Student: The target is an HTH arsR-type domain-containing protein from the Terrabacteria group, and the binder is an antibody Fv.

Target sequence: MPIIEELAAAVSLFHSLADPSRLLILRRLGQSEARVRDLTDELGLAQSTVSEHVACLRDCGLVTARAEGRQNFYSVATPEVLDVLESAQQLLASTGHKVDLCTTYGSQTR

Starting design: VH: EVTLKESGPALVKPTQTLTLTCTFSGFSLSTFLEVVGWIRQPPGKALEWLANIDSDDLKVYNPSLKNRLTISKDTSKNQVVLTMTNMDPVDTATYYCARIKRLAFAVWGQGTMVTVSS VL: DIQMTQSPSSLSASVGDRVTITCLASEDISKHLAWYQQKPGKAPKLLIYAADYLQSGVPSRFSGSGSGTDYTLTISSLQPEDFATYYCQQSLSGPWTFGGGTKVEIK

The predicted pose of the binder on its target:
């Protein structure tokens, strides 16, 4: 794969993770599969929000679904998904969470 | 180095409530992806999952035991507490706590034997 | 609930033998499977996660394989320290469930 195409994919990967609701969903799926209703109830998110995010995560290859009757159960697609989140946590700790104070990307710009 | 250690009574009478404490080091339940779980093993028998708790206080219980189990944490003490009501001799087992990573029990405590008898 | 059936329940083998233990899930678990080793009087130790990923610090003679409902733990060359009971465990759906165990005895 040409280096420019790999960089574009990496940027897309980070964009897919750049949402608090999607991060909460991925963390919850690190314990077991879940239906949209389970995620809605457990995370306190609206059903339409959860449905949209799991569809996005599925389209991005970060979660998979299995059908059981009329419901879908979602799970992490590979253990590397959780490893990326853990590495991000370690990076935040190592840098003292300074990115949150960043004038370009910090929480106060959002 | 990650370590976990279970503590609690070795003997419990039927109908009493069991309280077990998992004290751990090498990680904190204030960290986003950390999960601690409880598992038990009756003598000579297979393992049975009981409950998990994560850094956001999200709790997941074995449905067959949900009415009897309560899991909680004290992040400042690096402790997770499991309470199980209405103990019965069939609940005699070694109880383990464990750190969960990658949907598996990655590091286990040494276990504590709990005997339920009159 | 997803039931996990291990076979054989026990086996005897010699040092150097290739040992294979199987685990059958009652439903497709999409490689959400772990293998544990437990020696008498000790806590279990994680060997394999996600069906075929080797846990850090575990000897390379251990390997996992499988997909769907059928999974296998292989010890390529059995060592004296490998006598133990081995358990599989699914982590796809709650409750997380374990197999009944396979006891490996060294001749």
């Amino acid at each position: 794969m040409p280096i420019i195409e790999e960089l574009a994919a990496a940027v897309s990967l980070f964009h897919s993770l750049a949402d608090p609701s999607r991060l909460l969903i991925l963390r919850r799926l690190g314990q077991s599969e879940a239906r949209v209703r389970d995620l809605t109830d457990e995370l306190g998110l609206a059903q339409s929000t959860v449905s949209e995010h799991v569809a996005c995560l599925r389209d991005c290859g970060l979660v998979t679904a299995r059908a059981e009757g009329r419901q879908n159960f979602y799970s992490v697609a590979t253990p590397e998904v959780l490893d990326v989140l853990e590495s991000a946590q370690q990076l935040l700790a190592s840098t003292g969470h300074k990115v949150d104070l960043c004038t370009t990307y910090g929480s106060q710009t959002r | 180095e990650v370590t976990l250690k279970e503590s609690g009574p070795a003997l419990v009478k039927p109908t009493q409530t069991l309280t077990l404490t998992c004290t751990f080091s090498g990680f904190s339940l204030s960290t986003f992806l950390e999960v601690v779980g409880w598992i038990r093993q009756p003598p000579g028998k297979a393992l049975e999952w009981l409950a998990n708790i994560d850094s956001d206080d999200l709790k997941v219980y074995n449905p067959s035991l949900k009415n009897r189990l309560t899991i909680s944490k004290d992040t400042s003490k690096n402790q997770v507490v499991l309470t199980m009501t209405n103990m019965d001799p069939v609940d005699t087992a070694t109880y383990y706590c464990a750190r969960i990573k990658r949907l598996a029990f990655a590091v286990w405590g040494q276990g504590t034997m709990v005997t339920v008898s009159s | 609930d997803i039931q996990m059936t291990q076979s054989p329940s026990s086996l005897s083998a010699s040092v150097g033998d290739r040992v294979t233990i199987t685990c059958l899930a009652s439903e497709d678990i999409s490689k959400h499977l772990a293998w544990y080793q437990q020696k008498p009087g000790k806590a279990p130790k994680l060997l394999i996660y996600a069906a075929d990923y080797l846990q850090s610090g575990v000897p390379s003679r251990f390997s996992g394989s499988g997909s769907g409902t059928d999974y296998t733990l292989t010890i390529s060359s059995l060592q004296p320290e490998d006598f133990a009971t081995y358990y599989c465990q699914q982590s796809l759906s709650g409750p997380w469930t374990f197999g009944g165990g396979t006891k490996v005895e060294i001749k």

How does this design sit on the target?

Tutor: Its placement is too uncertain to assign contacts. Every structure and binding outcome here is computed, not measured. HC and LC mark the binder's heavy and light chains, and numbering runs sequentially along each chain rather than following an antibody scheme. Each variant is compared with the parent, the best design so far.

Student: Does HC Thr31Gln + HC Leu103Asp lose or gain predicted affinity?

Tutor: It loses predicted affinity, so the parent stays. The mutations lengthen a polar side chain in CDR-H1 and replace a hydrophobic one with an acid in CDR-H3. Neither design has a reliable placement, so contacts cannot explain the loss.

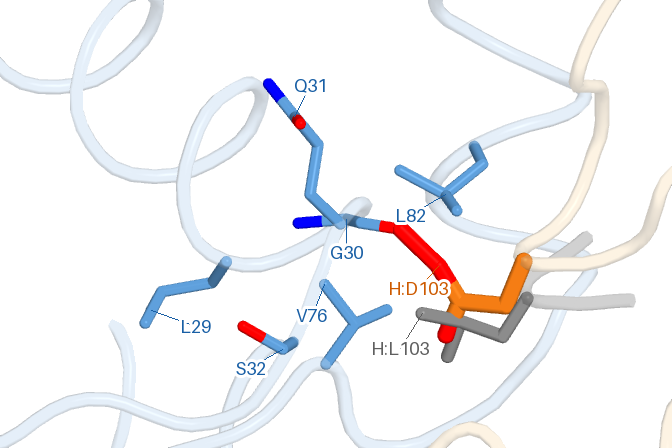
HC Leu103Asp, with the old side chain gray, the new one orange, and target residues including Gly30, Val76 and Leu82 blue. These views use one predicted model apiece and draw its polar contacts as dashes; some don't hold up in repeat predictions, and the text doesn't count them.

Student: Should HC Asn52Tyr be considered a predicted gain-of-binding variant?

Tutor: No, it is predicted to lose binding and is dropped. A small amide in CDR-H2 becomes a bulky ring, but the complex remains too uncertain to show why that hurts.

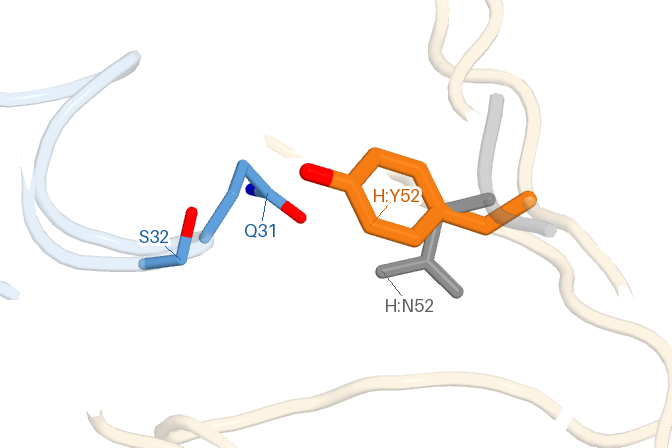
HC Asn52Tyr with target Gln31 and Ser32.

Student: True or false: LC Trp96Tyr is expected to cost some binding.

Tutor: False; predicted binding improves greatly, and this becomes the parent. The tyrosine in CDR-L3 hydrogen-bonds to the backbone of target Gln31, at the end of a helix. Its hydroxyl plausibly reaches a backbone group that tryptophan cannot, helping to settle the binder in place, though there are no reliable earlier contacts to compare.

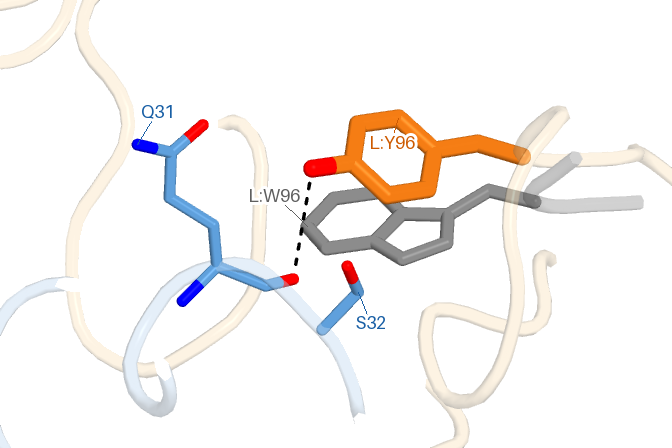
LC Trp96Tyr with target Gln31 and Ser32.

Student: Would HC Val60Phe + HC Leu103Phe hurt the modelled grip?

Tutor: No, it improves the modelled grip, and both mutations carry forward. In CDR-H2, HC Val60 has no lasting contact, whereas phenylalanine lies against target Arg28, Gln31 and Glu42. In CDR-H3, HC Leu103 touches target Gly30 and Gln31, while phenylalanine meets Gly30, Val76, Pro79 and Leu82. One ring probably suits the carbon stems of long polar side chains and the other a hydrophobic patch, but their contributions cannot be separated.

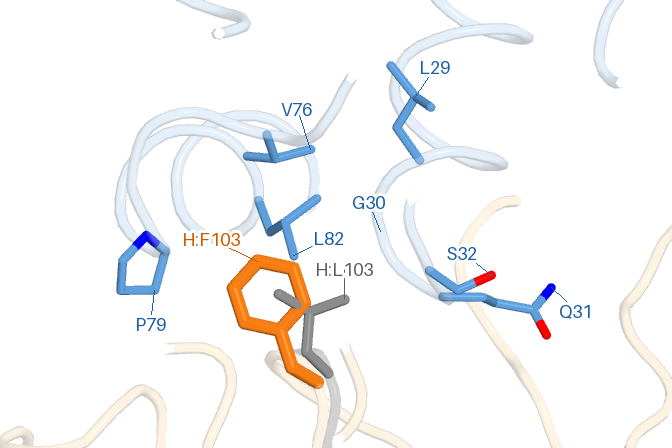
HC Leu103Phe with target residues including Gly30, Val76, Pro79 and Leu82.

Student: Does predicted affinity rise or fall with LC Gly94Phe?

Tutor: Predicted affinity rises, and the mutation joins the parent. Glycine in CDR-L3 only grazes target Ser32, while phenylalanine rests against Gln31 and Ser32. HC Phe103 also picks up target Thr78. The gain likely comes from covering surface that glycine, lacking a side chain, leaves open.

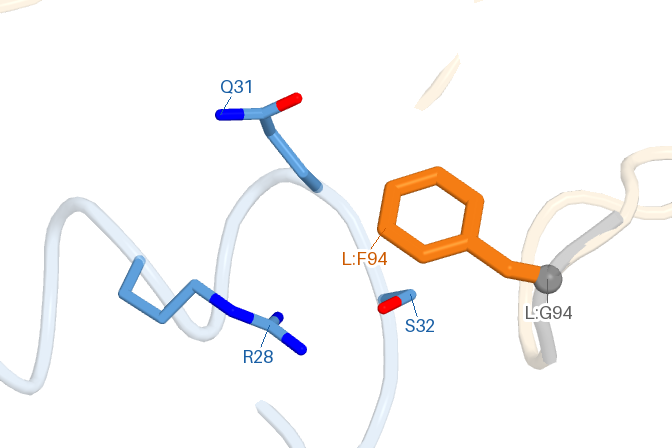
LC Gly94Phe with target Arg28, Gln31 and Ser32.

Student: Does HC Arg99Tyr count as a computed gain in binding?

Tutor: No, computed binding is about level, and the parent stays. This CDR-H3 arginine only brushes target Glu86, and tyrosine finds no consistent partner. Despite the opposite charges, that marginal contact seems to contribute little.

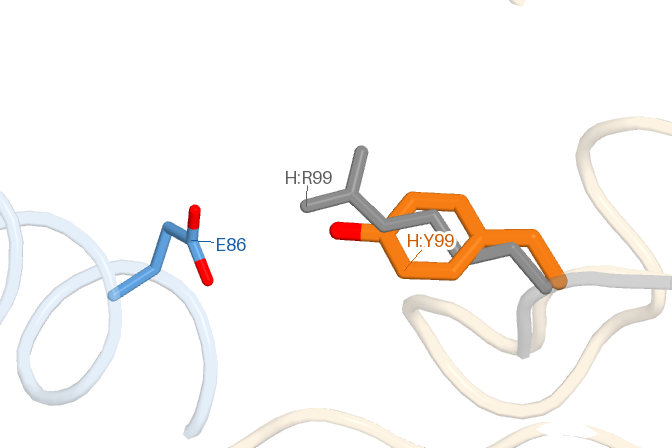
HC Arg99Tyr with target Glu86.

Student: True or false: LC Tyr53Phe + LC Phe94His would cost some predicted binding.

Tutor: True, predicted binding falls, so neither is kept. At LC position 53 in CDR-L2, the ring still lies against target Pro79 and Glu80, but removing the hydroxyl removes the hydrogen bond to Glu80. LC His94 touches target Ser32 and adds a hydrogen bond to it, but gives up Gln31. Either loss could matter, and a new contact between HC Phe32 and target Leu24 does not appear to compensate.

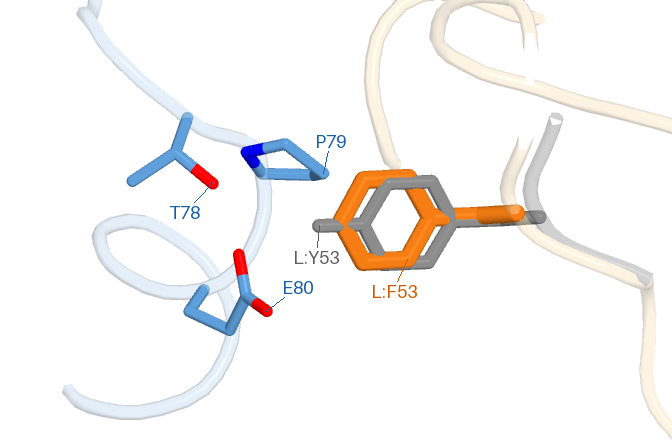
LC Tyr53Phe with target Thr78, Pro79 and Glu80.

Student: Would HC Ser55Ala loosen the predicted hold on the target?

Tutor: No, binding is expected to hold steady, and the parent is unchanged. The CDR-H2 serine hydrogen-bonds to target Arg27, while alanine makes no persistent contact. That bond seems dispensable, perhaps because other binder residues also engage this arginine.

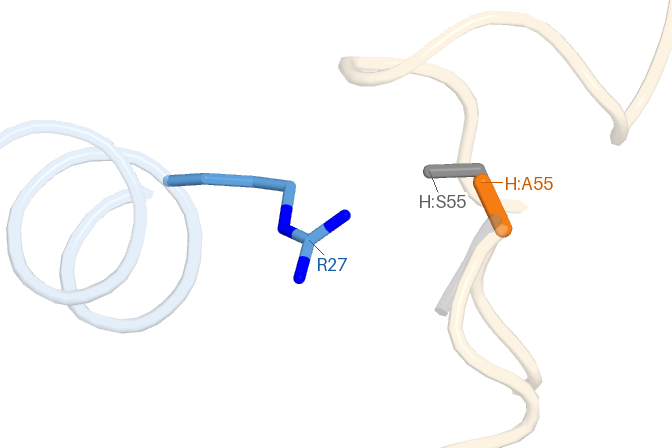
HC Ser55Ala with target Arg27.

Student: Does HC Phe60His lose or gain modelled affinity?

Tutor: Neither, by the prediction, so phenylalanine stays. Histidine still lies against target Arg28 and Glu42, trading the Gln31 contact for a hydrogen bond to Glu42. Elsewhere, HC Phe32 gains target Leu24 and HC Phe103 loses target Thr78. The polar ring may recover through hydrogen bonding what it surrenders in packing.

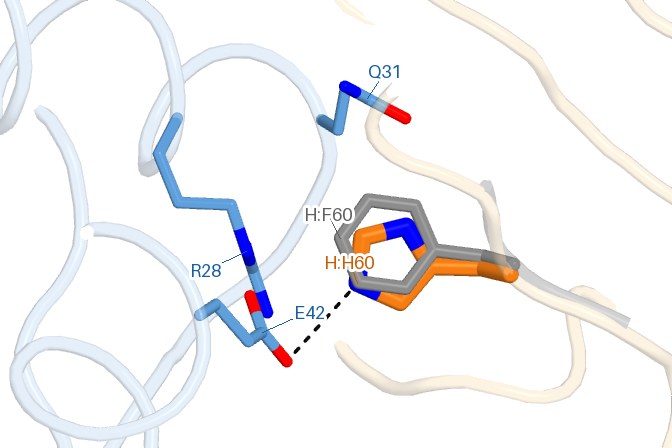
HC Phe60His with target Arg28, Gln31 and Glu42.

Student: Should LC Phe94Leu be considered a predicted gain?

Tutor: No, its predicted effect is neutral, and it is not carried forward. Leucine keeps the packing against target Ser32 but not Gln31. This suggests that a sizeable hydrophobic side chain is enough here, aromatic or not.

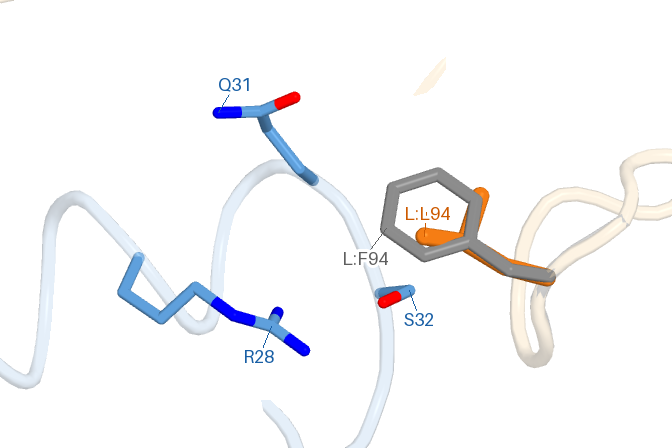
LC Phe94Leu with target Arg28, Gln31 and Ser32.

Student: True or false: HC Asp56Val would reduce computed binding.

Tutor: False; computed binding is retained, and the parent stands. Valine preserves this CDR-H2 position's packing against target Arg27 but cannot form the aspartate's salt bridge. HC Asp54 forms one with that arginine instead, which may explain why the change is tolerated.

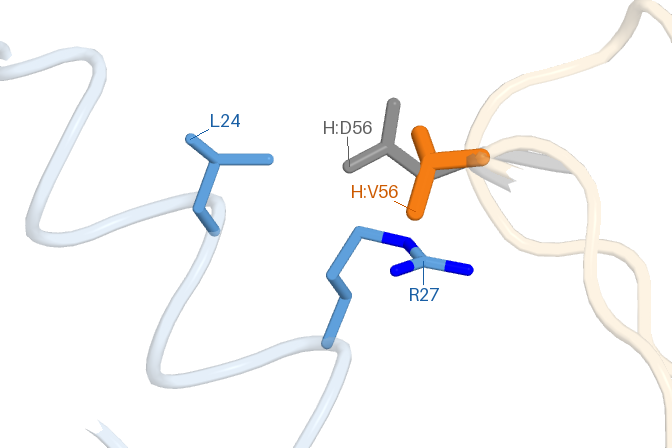
HC Asp56Val with target Leu24 and Arg27.

Student: Would LC Phe94Ser hurt the modelled grip?

Tutor: Yes, it weakens modelled binding and is dropped. Where phenylalanine covers target Gln31 and Ser32, serine scarcely reaches Ser32. It resembles glycine in this respect, supporting the inference that this position needs bulk.

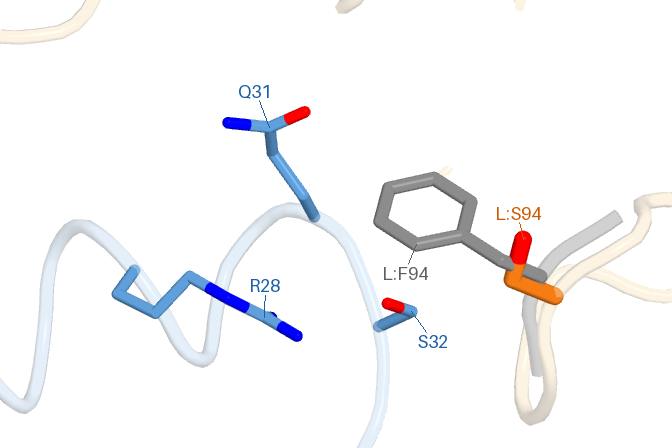
LC Phe94Ser with target Arg28, Gln31 and Ser32.

Student: Which way does predicted affinity move with HC Asp56Ala + LC Phe94Leu?

Tutor: Predicted affinity hardly moves, so the parent remains. Alanine loses the salt bridge and most of the packing with target Arg27, and leucine again keeps target Ser32 but not Gln31. Hydrogen bonds to target Arg27 from HC Ser55 and the HC Phe32 backbone disappear, and LC Glu27 approaches the similarly charged target Glu68. HC Asp54 again pairs with target Arg27, possibly offsetting these changes.

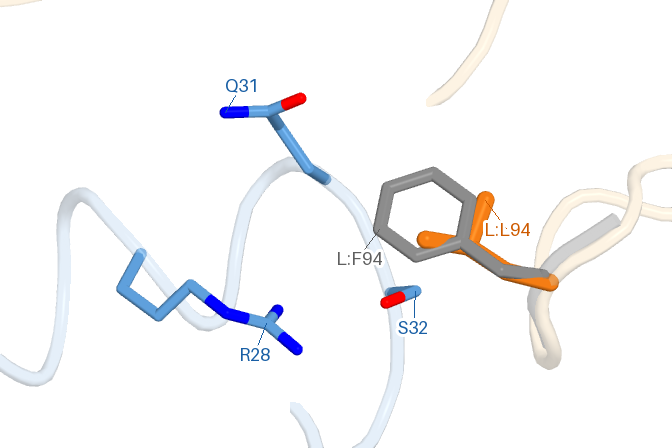
LC Phe94Leu in the paired variant, with target Arg28, Gln31 and Ser32.

Student: Is HC Ser55Glu expected to be a gain-of-binding variant?

Tutor: No, expected binding is about the same, and serine stays. Glutamate replaces the hydrogen bond to target Arg27 with packing and a salt bridge. HC Phe32 gains target Leu85, and HC Glu34 is no longer close to the like charge of target Glu86. However, backbone hydrogen bonds from HC Phe32 to target Arg27 and from HC Leu33 to target Gln89 are lost, so the changes may cancel.

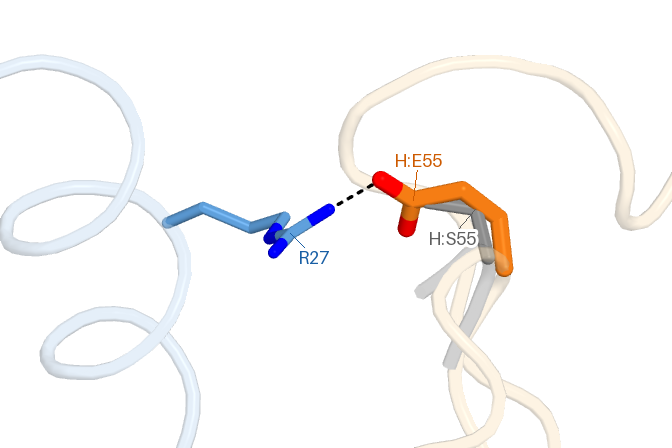
HC Ser55Glu with target Arg27.

Student: True or false: LC Tyr96Trp would sacrifice some predicted binding.

Tutor: True, predicted binding drops, and tyrosine stays. Tryptophan leans on target Gln31 without the hydrogen bond to its backbone. Packing is also lost between HC Arg102 and target Asp83, HC Phe103 and target Thr78, and LC Phe94 and target Gln31, while LC Glu27 nears target Glu68. The larger ring may unsettle the wider interface.

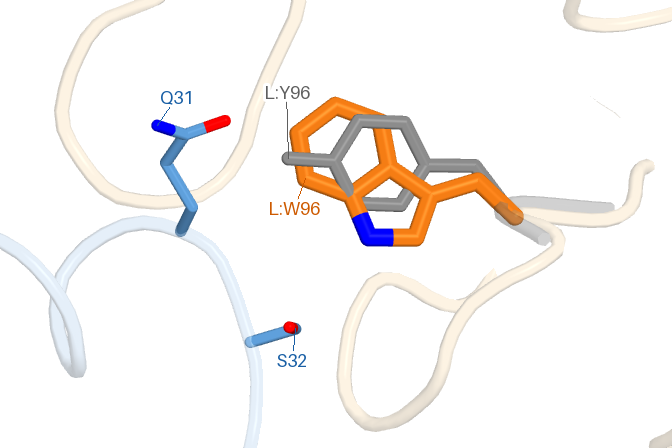
LC Tyr96Trp with target Gln31 and Ser32.

Student: Would HC Asn52Gly + HC Ser55Thr weaken the computed grip?

Tutor: Yes, computed binding is far weaker, and both are discarded. The hydrogen bonds from HC Asn52 to target Gln31 and from HC Ser55 to target Arg27 vanish, with neither replacement holding a contact. HC Phe60 loses target Glu42 and HC Phe103 loses target Thr78, among other shifts. Since alanine is tolerated at HC position 55, losing the asparagine is the likelier cause, but threonine is not tested alone and may contribute.

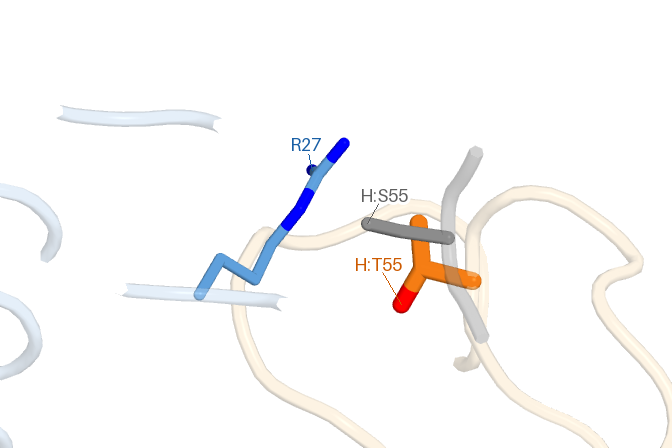
HC Ser55Thr with target Arg27.

Student: Does HC Phe103Met lose or gain predicted affinity?

Tutor: Neither gain nor loss is predicted, and the parent stays. Methionine keeps target Gly30 and Leu82 and adds Ser32, while giving up Val76, Thr78 and Pro79. A flexible hydrophobic side chain apparently serves about as well as the ring.

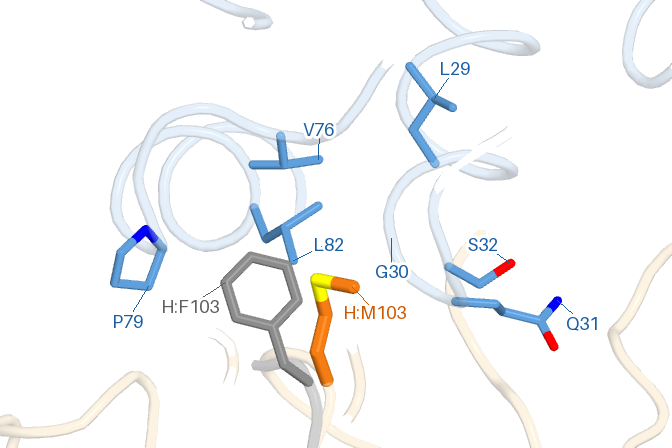
HC Phe103Met with target residues including Gly30, Ser32, Val76, Pro79 and Leu82.

Student: Which design ranks best overall?

Tutor: The one carrying HC Val60Phe + HC Leu103Phe + LC Gly94Phe + LC Trp96Tyr. Its predicted binding is far better than the starting design's, and its interface is modelled with confidence.

Its sequence is: VH: EVTLKESGPALVKPTQTLTLTCTFSGFSLSTFLEVVGWIRQPPGKALEWLANIDSDDLKFYNPSLKNRLTISKDTSKNQVVLTMTNMDPVDTATYYCARIKRFAFAVWGQGTMVTVSS VL: DIQMTQSPSSLSASVGDRVTITCLASEDISKHLAWYQQKPGKAPKLLIYAADYLQSGVPSRFSGSGSGTDYTLTISSLQPEDFATYYCQQSLSFPYTFGGGTKVEIK

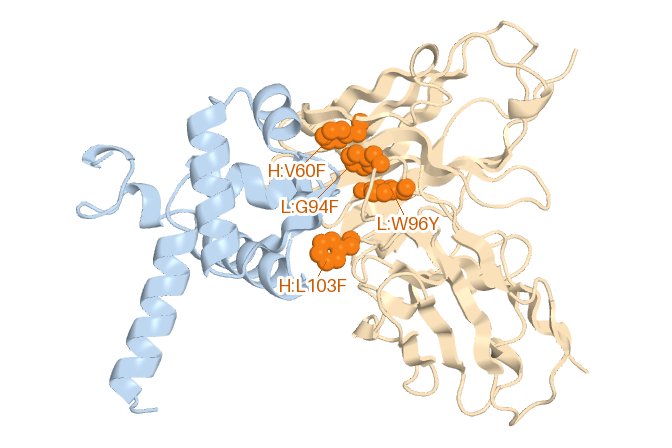
The whole final complex, with the target pale blue, the binder pale orange and the side chains that differ from the start as orange spheres.

Student: What does this target want from a binder?

Tutor: The predictions favor close engagement of target Gln31 and Ser32. The clearest preferences are tyrosine at LC position 96, bonding to the target backbone, and a large hydrophobic residue, phenylalanine or leucine, at LC position 94. HC Asn52, which also hydrogen-bonds to target Gln31, looks worth preserving.

They also favor phenylalanine or histidine at HC position 60, against target Arg28 and Glu42, together with phenylalanine or methionine at HC position 103, against target Gly30 and Leu82, although the benefit of these positions is seen only jointly.

Around them, HC Phe32 and HC Leu33 supply packing and backbone hydrogen bonds near target Arg27 and Gln89, while HC Lys101 and HC Arg102 form salt bridges with target Glu86 and Asp83 respectively. No variant mutates these residues, so their importance is inferred from contacts alone. HC positions 55, 56 and 99 tolerate the single mutations tried, without predicted benefit.

The predictions argue against tryptophan at LC position 96 and glycine or serine at LC position 94. They also disfavor LC Tyr53Phe + LC Phe94His, HC Asn52Gly + HC Ser55Thr and, on less certain structures, HC Asn52Tyr and HC Thr31Gln + HC Leu103Asp. Overall, they reward a good fit around target Gln31 more than extra charge pairing with target Arg27.